# Substitutions in a minibinder against a DUF2577 domain

The starting design was a helical minibinder of 92 residues, modelled against a DUF2577 domain-containing protein from Eubacteriales. Its second, third and fourth helices lay against the target's N-terminal helix, mostly through nonpolar side chains, while basic residues on helix 2 reached an acidic patch nearby.

Target sequence: MSRSFDESMTAAVSALMQLGRRAAQPSAFSIGEVLHSGNGTLQVSCGELVLEPEDLYLAQGLDYRWSVDDGSALKLRRGDRVVLLSLDGQDYYLICKAVKA

Starting binder: SMSPEELRETLADPKRRQAYAESFAKRHYPSTLLPMFLKLKQVRRARRGGASPEEAARQVREINAEFLPKIAEAAGMSEDALKMFFQAFGNQ

Co-folded model of the target and the binder:
Amino acid sequence: MSRSFDESMTAAVSALMQLGRRAAQPSAFSIGEVLHSGNGTLQVSCGELVLEPEDLYLAQGLDYRWSVDDGSALKLRRGDRVVLLSLDGQDYYLICKAVKA
Amino acid sequence: SMSPEELRETLADPKRRQAYAESFAKRHYPSTLLPMFLKLKQVRRARRGGASPEEAARQVREINAEFLPKIAEAAGMSEDALKMFFQAFGNQ
Repeated sequence: MSRSFDESMTAAVSALMQLGRRAAQPSAFSIGEVLHSGNGTLQVSCGELVLEPEDLYLAQGLDYRWSVDDGSALKLRRGDRVVLLSLDGQDYYLICKAVKA
Repeated sequence: SMSPEELRETLADPKRRQAYAESFAKRHYPSTLLPMFLKLKQVRRARRGGASPEEAARQVREINAEFLPKIAEAAGMSEDALKMFFQAFGNQ
């Protein structure tokens, strides 16, 4: 079944966006910031993008589903800096939190 | 500038098509491709939030119609040439 033009354009723009992101970001690693976390909601900045759970793979144990902030290092909190890895510009791996020494 | 015949030849060869797409994306990522992608992302979010497939399709058509002339102008291409590129690259 052939695609409509609108489907083709959407697919092309998505693929072109991935290519452009790679060219604009010389490293696959980025530093992001947690904008919101808790009660099953997660938003993480990465440049101009806001990443949500559908965009993310989290390092095992990191938690955004918490309802009470008990200070655990595993809980993602607003303001946390995080290391992000993406090879395709679509899926982002949130590898760890980073704290100023 | 590239003639229509040169563009067709470029798009027919997988290696030349890819190189063209990489150069195109690099030039137009911040000005048009990224803003358009952000709008398309909002449609996907609305779809997950309960918007109907029909409403999402309409919103996508509106976004495409808004950005096709903007991208064509920024790239110095006719809209017909840009459509040819999008169809070739998007269907591969």

Every structure here, and every gain, loss or tie in binding, was a computational estimate rather than a measurement.

## Ala25Arg

Ala25Arg yielded a far looser predicted binder than the starting design. In helix 2, the alanine had rested against the target's Leu16 and Leu19. The variant could not be placed reliably, but a long, charged side chain probably suited that snug, greasy spot poorly.

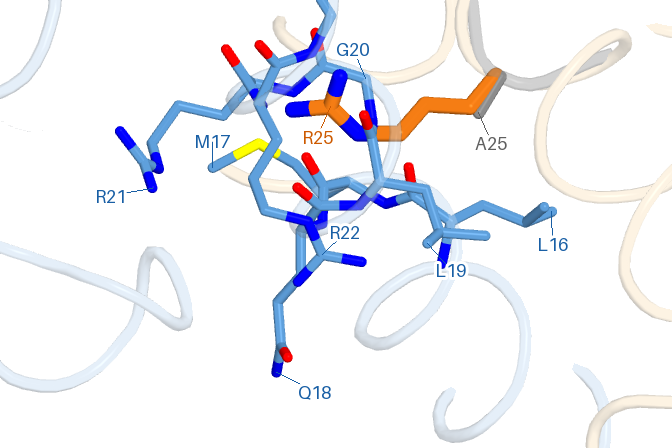
Ala25Arg, laid onto the earlier pose near the target's Leu16 and Leu19, with the old side chain gray, the new one orange and target residues blue. Here and below, any dashes link polar atoms that lie close in one sampled model; the text counts only contacts that most of the models share.

## Ala25Met

Predicted binding after Ala25Met was far worse than that of the running best, again without a dependable pose. Methionine is nonpolar like the target's leucines, so the two results together suggested a lack of room.

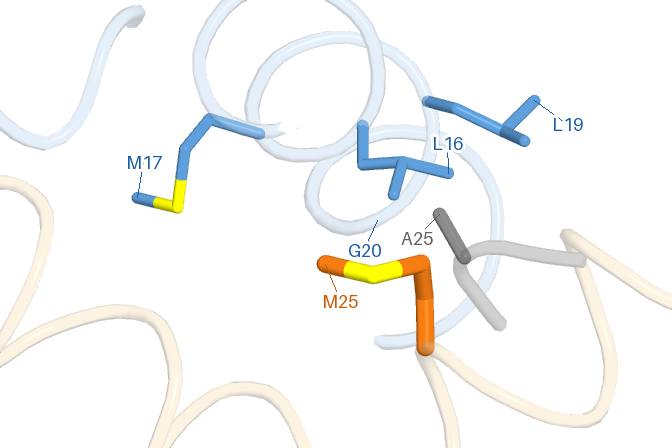
Ala25Met with the target's Leu16, Met17, Leu19 and Gly20.

## Leu33Gly

The Leu33Gly change sharply decreased predicted affinity. This helix 2 leucine had touched the target's Leu16, and the variant's placement was uncertain. Glycine removes the side chain and tends to destabilize helices, and either effect could have mattered.

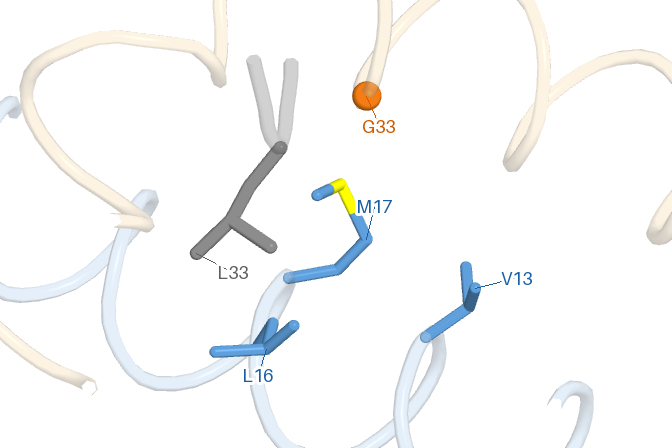
Leu33Gly with the target's Val13, Leu16 and Met17.

## Phe85Ile

Predictions placed Phe85Ile below the running best. The ring, on helix 4, had leaned on the target's Leu16. No trustworthy pose emerged, though isoleucine's branching close to the backbone may have fitted the helix awkwardly.

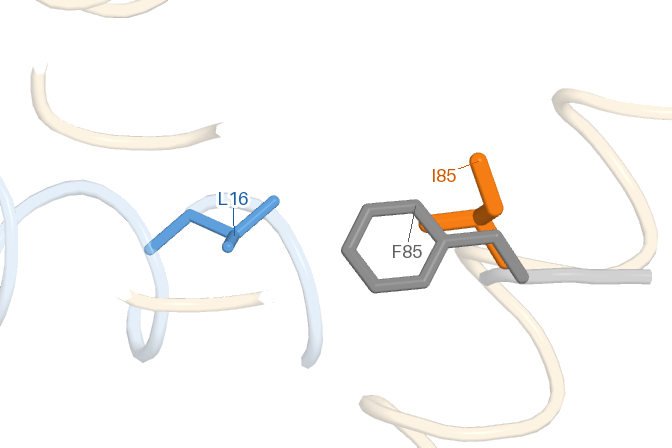
Phe85Ile with the target's Leu16.

## Phe89His

Phe89His yielded a looser predicted binder. Further along helix 4, this phenylalanine had covered the target's Ala12, Ala15, Leu16 and Leu19. The variant's pose was unresolved, but a smaller, polar ring was plausibly a poorer cover for that nonpolar surface.

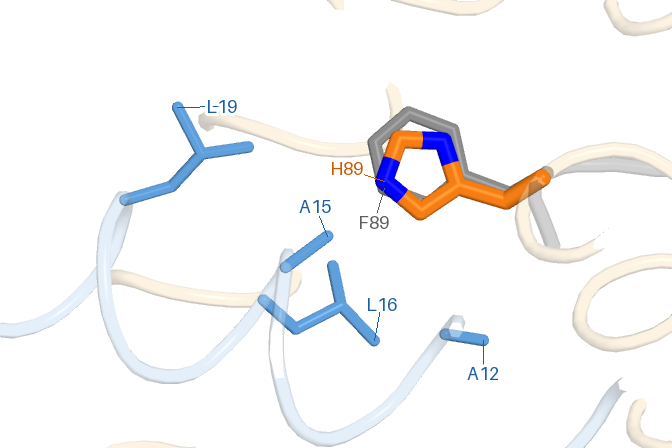
Phe89His with the target's Ala12, Ala15, Leu16 and Leu19.

## Leu68Ile

Computed binding after Leu68Ile was worse than that of the running best. The helix 3 leucine had met the target's Met9, and the variant lacked a reliable pose. Since the two side chains are isomers, shape or helix preference was the likely cause.

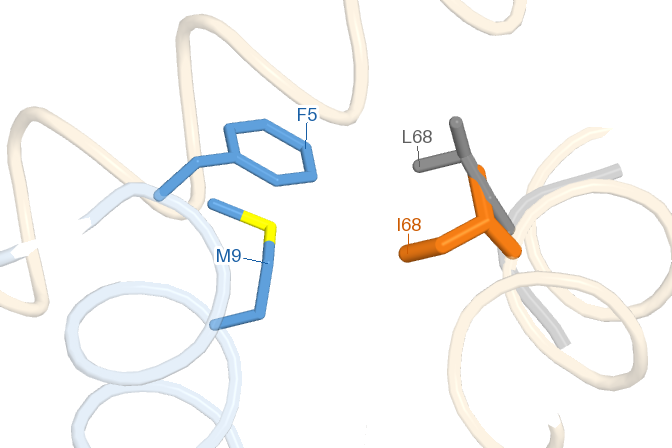
Leu68Ile with the target's Phe5 and Met9.

## Ala21Val

The Ala21Val change lowered predicted affinity. This helix 2 alanine had only grazed the target's Leu16 and Leu19. Valine is bulkier and less comfortable in a helix, but without a settled pose that explanation remained a guess.

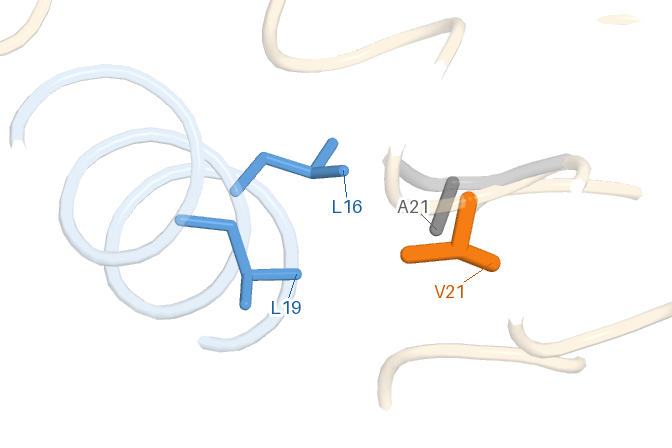
Ala21Val with the target's Leu16 and Leu19.

## Glu22Leu

Modelling put Glu22Leu below the running best. The helix 2 glutamate had lain against the target's Leu19, whereas leucine merely brushed Leu19 and Ala23. The binder's Arg45 gained contact with the target's Glu52, but contacts with its Ala24 and Asp6 were lost. Extra hydrophobicity apparently brought no better fit.

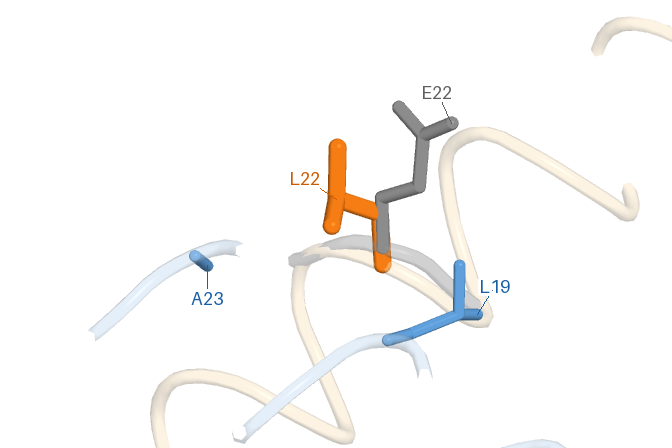
Glu22Leu with the target's Leu19 and Ala23.

## Asn64Arg

Asn64Arg yielded a tighter predicted binder and became the running best. On helix 3, asparagine had hydrogen-bonded to the target's Asp6 and touched Met9. Arginine formed a salt bridge with Asp6 and lay against both Phe5 and Met9, so its charged tip and long nonpolar stem probably both helped. The binder's Leu68 lost touch with the target's Met9, while its Phe37 and Leu40 gained contacts along the target helix.

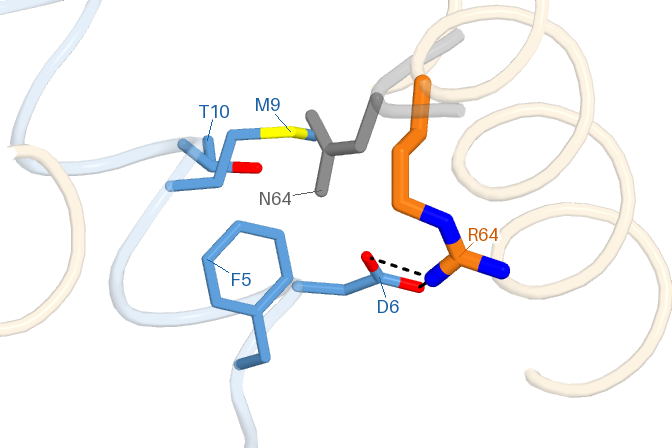
Asn64Arg with the target's Phe5, Asp6, Met9 and Thr10.

## Leu33Arg

Predicted binding after Leu33Arg was worse than that of the running best, which carried Arg64. Leucine had sat against the target's Leu16, but arginine only skimmed Leu16 and Met17. The binder also lost contacts with the target's Glu48 and Glu54. In this pose, arginine seemed to give up packing without finding a partner for its charge.

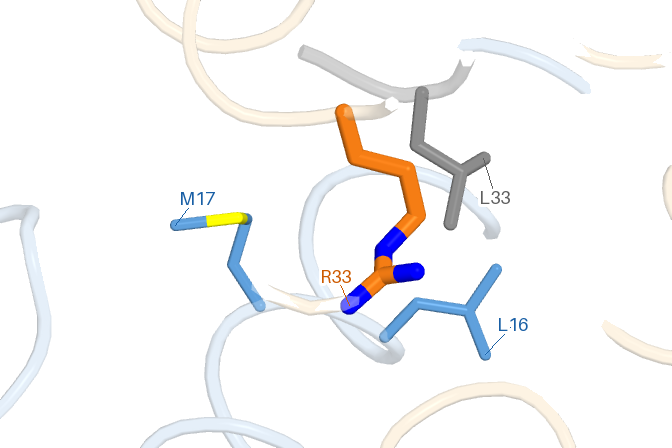
Leu33Arg with the target's Leu16 and Met17.

## Lys39Tyr

The Lys39Tyr change greatly increased predicted affinity and was carried forward with Arg64. The helix 2 lysine had made no lasting contact with the target. Tyrosine settled against the target's Met9, Thr10 and Val13 and hydrogen-bonded to Thr10, including its backbone. A ring with a hydroxyl appeared well matched to this partly polar surface.

The neighbourhood shifted too. The binder's Leu33 left the target's Leu16 for Met17 and Leu49, while the binder's Met36 picked up Leu16.

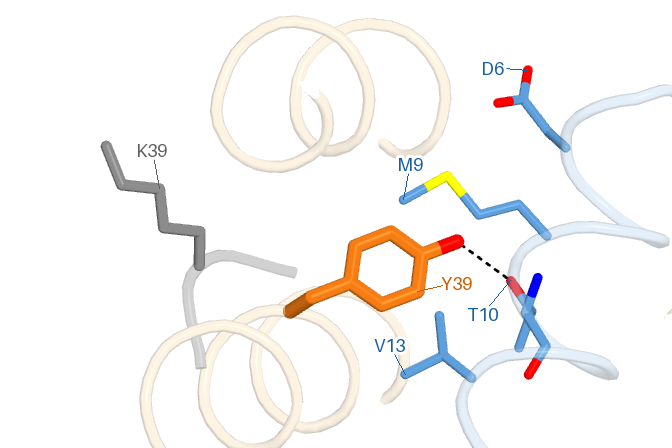
Lys39Tyr with the target's Asp6, Met9, Thr10 and Val13.

## Arg44Tyr

Predictions placed Arg44Tyr below the running best. This helix 2 arginine had formed salt bridges with the target's Asp55 and Asp91, whereas tyrosine scarcely reached Glu54. Losing a positive charge at the acidic patch likely outweighed a new bridge from the binder's Lys41 to the target's Glu54.

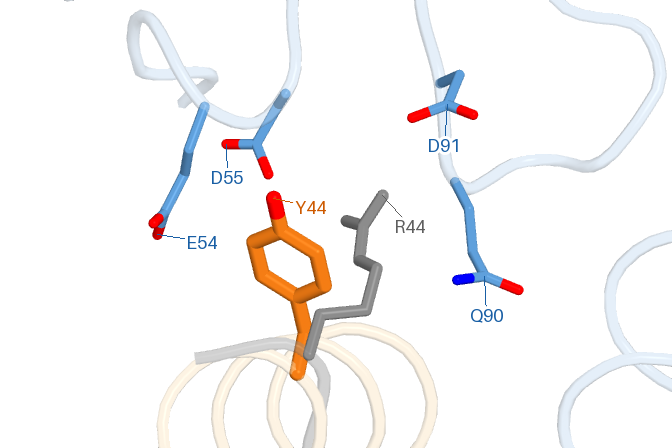
Arg44Tyr with the target's Glu54, Asp55, Gln90 and Asp91.

## Leu33Arg alongside Tyr39

Leu33Arg, applied to the binder carrying Tyr39 and Arg64, yielded a tighter predicted binder and became the running best. Leucine had been touching the target's Met17 and Leu49. Arginine kept the Leu49 contact, formed a salt bridge with the target's Glu48 and hydrogen-bonded to its Tyr92.

The same substitution had hurt before Tyr39 arrived. The shift that accompanied the tyrosine had presumably brought position 33 within reach of polar partners.

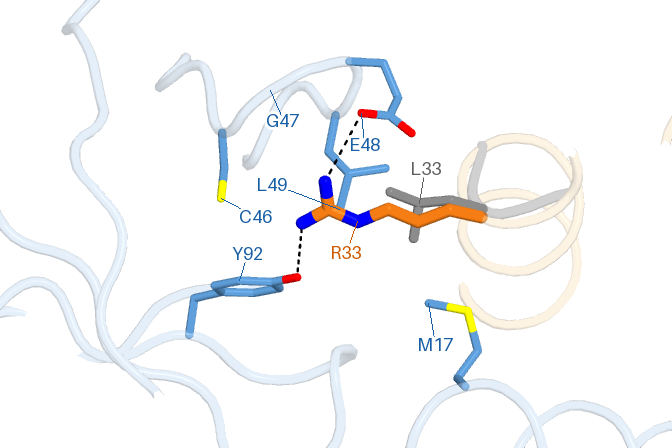
Leu33Arg with the target's Met17, Glu48, Leu49 and Tyr92.

## Ala21Glu

Computed binding after Ala21Glu was worse than that of the running best. Alanine had been at the fringe of the target's Leu16 and Leu19, and glutamate only grazed Leu19. The binder's Glu22 lost its contact with that leucine, and its Tyr39 lost the hydrogen bond to the target's Thr10 backbone. As with valine, a larger side chain may have disturbed the fit.

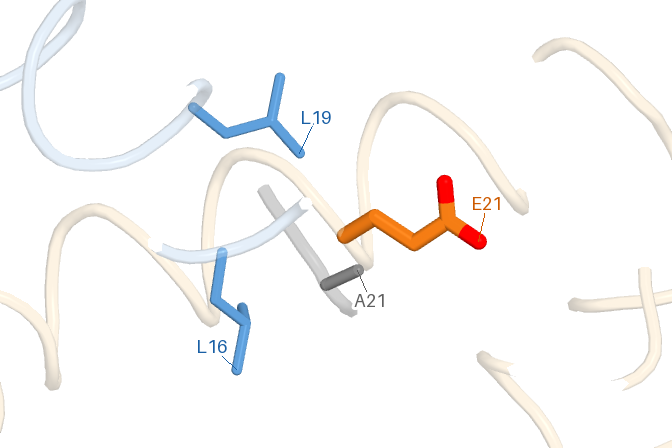
Ala21Glu with the target's Leu16 and Leu19.

## Phe85Arg

The Phe85Arg change left predicted affinity about the same and was not kept. The ring's contact with the target's Leu16 disappeared, and arginine found no steady replacement. The binder's Ala25 regained Leu16, though contacts elsewhere weakened. The ring thus seemed dispensable in this background, and the contacts did not explain why isoleucine had cost more earlier.

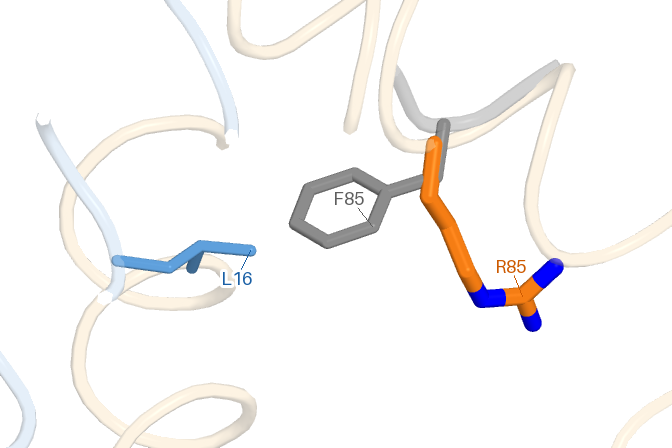
Phe85Arg with the target's Leu16.

## Lys26Gln

Modelling put Lys26Gln roughly level with the running best, which stayed unchanged. Both side chains lay against the target's Ala23 from helix 2, suggesting that this contact did not need a charge.

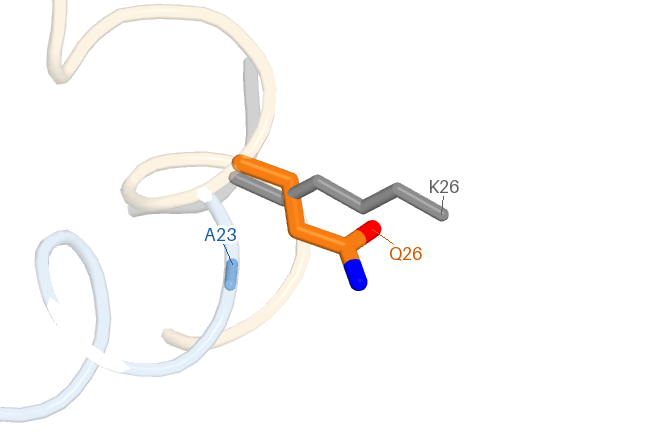
Lys26Gln with the target's Ala23.

## The final design

The best design combined Asn64Arg, Lys39Tyr and Leu33Arg. It was predicted to bind far better than the start, with a confidently modelled interface.

Final binder: SMSPEELRETLADPKRRQAYAESFAKRHYPSTRLPMFLYLKQVRRARRGGASPEEAARQVREIRAEFLPKIAEAAGMSEDALKMFFQAFGNQ

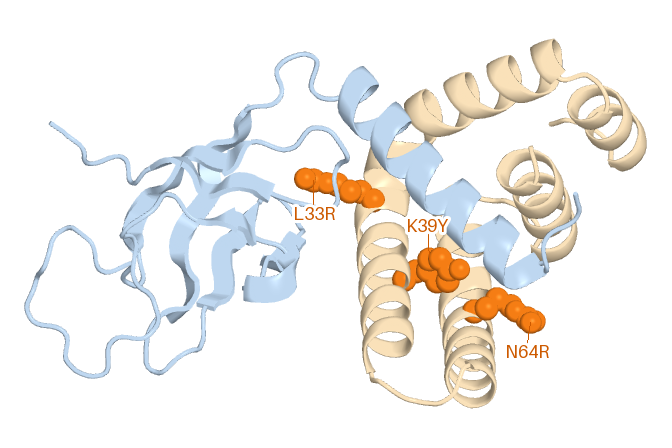
The final complex, with the target pale blue, the binder pale orange and the side chains that differ from the start as orange spheres.

## What this target wants

The predictions favored nonpolar cover for the target's N-terminal helix, from Phe5 to Ala24. The binder's Tyr29, Met36, Phe37, Leu40 and Phe86 supplied much of it, although they were never varied. Phenylalanine was preferred to histidine at binder position 89, and leucine to isoleucine at 68. Tyrosine at 39 brought the largest predicted gain, combining packing with hydrogen bonds to the target's Thr10.

Around that core, they favored positive charges that could reach an acid: the binder's Arg64 at the target's Asp6, and its Arg44, flanked by Lys41, Arg45 and Arg48, at the patch formed by the target's Glu52, Glu54 and Asp55. Arginine at binder position 33, paired with the target's Glu48, was favored only once Tyr39 was present.

They disfavored enlarging the binder's Ala21 or Ala25, and putting leucine at 22, glycine at 33, tyrosine at 44 or isoleucine at 85. Glutamine at 26 and arginine at 85 were tolerated, with no predicted benefit.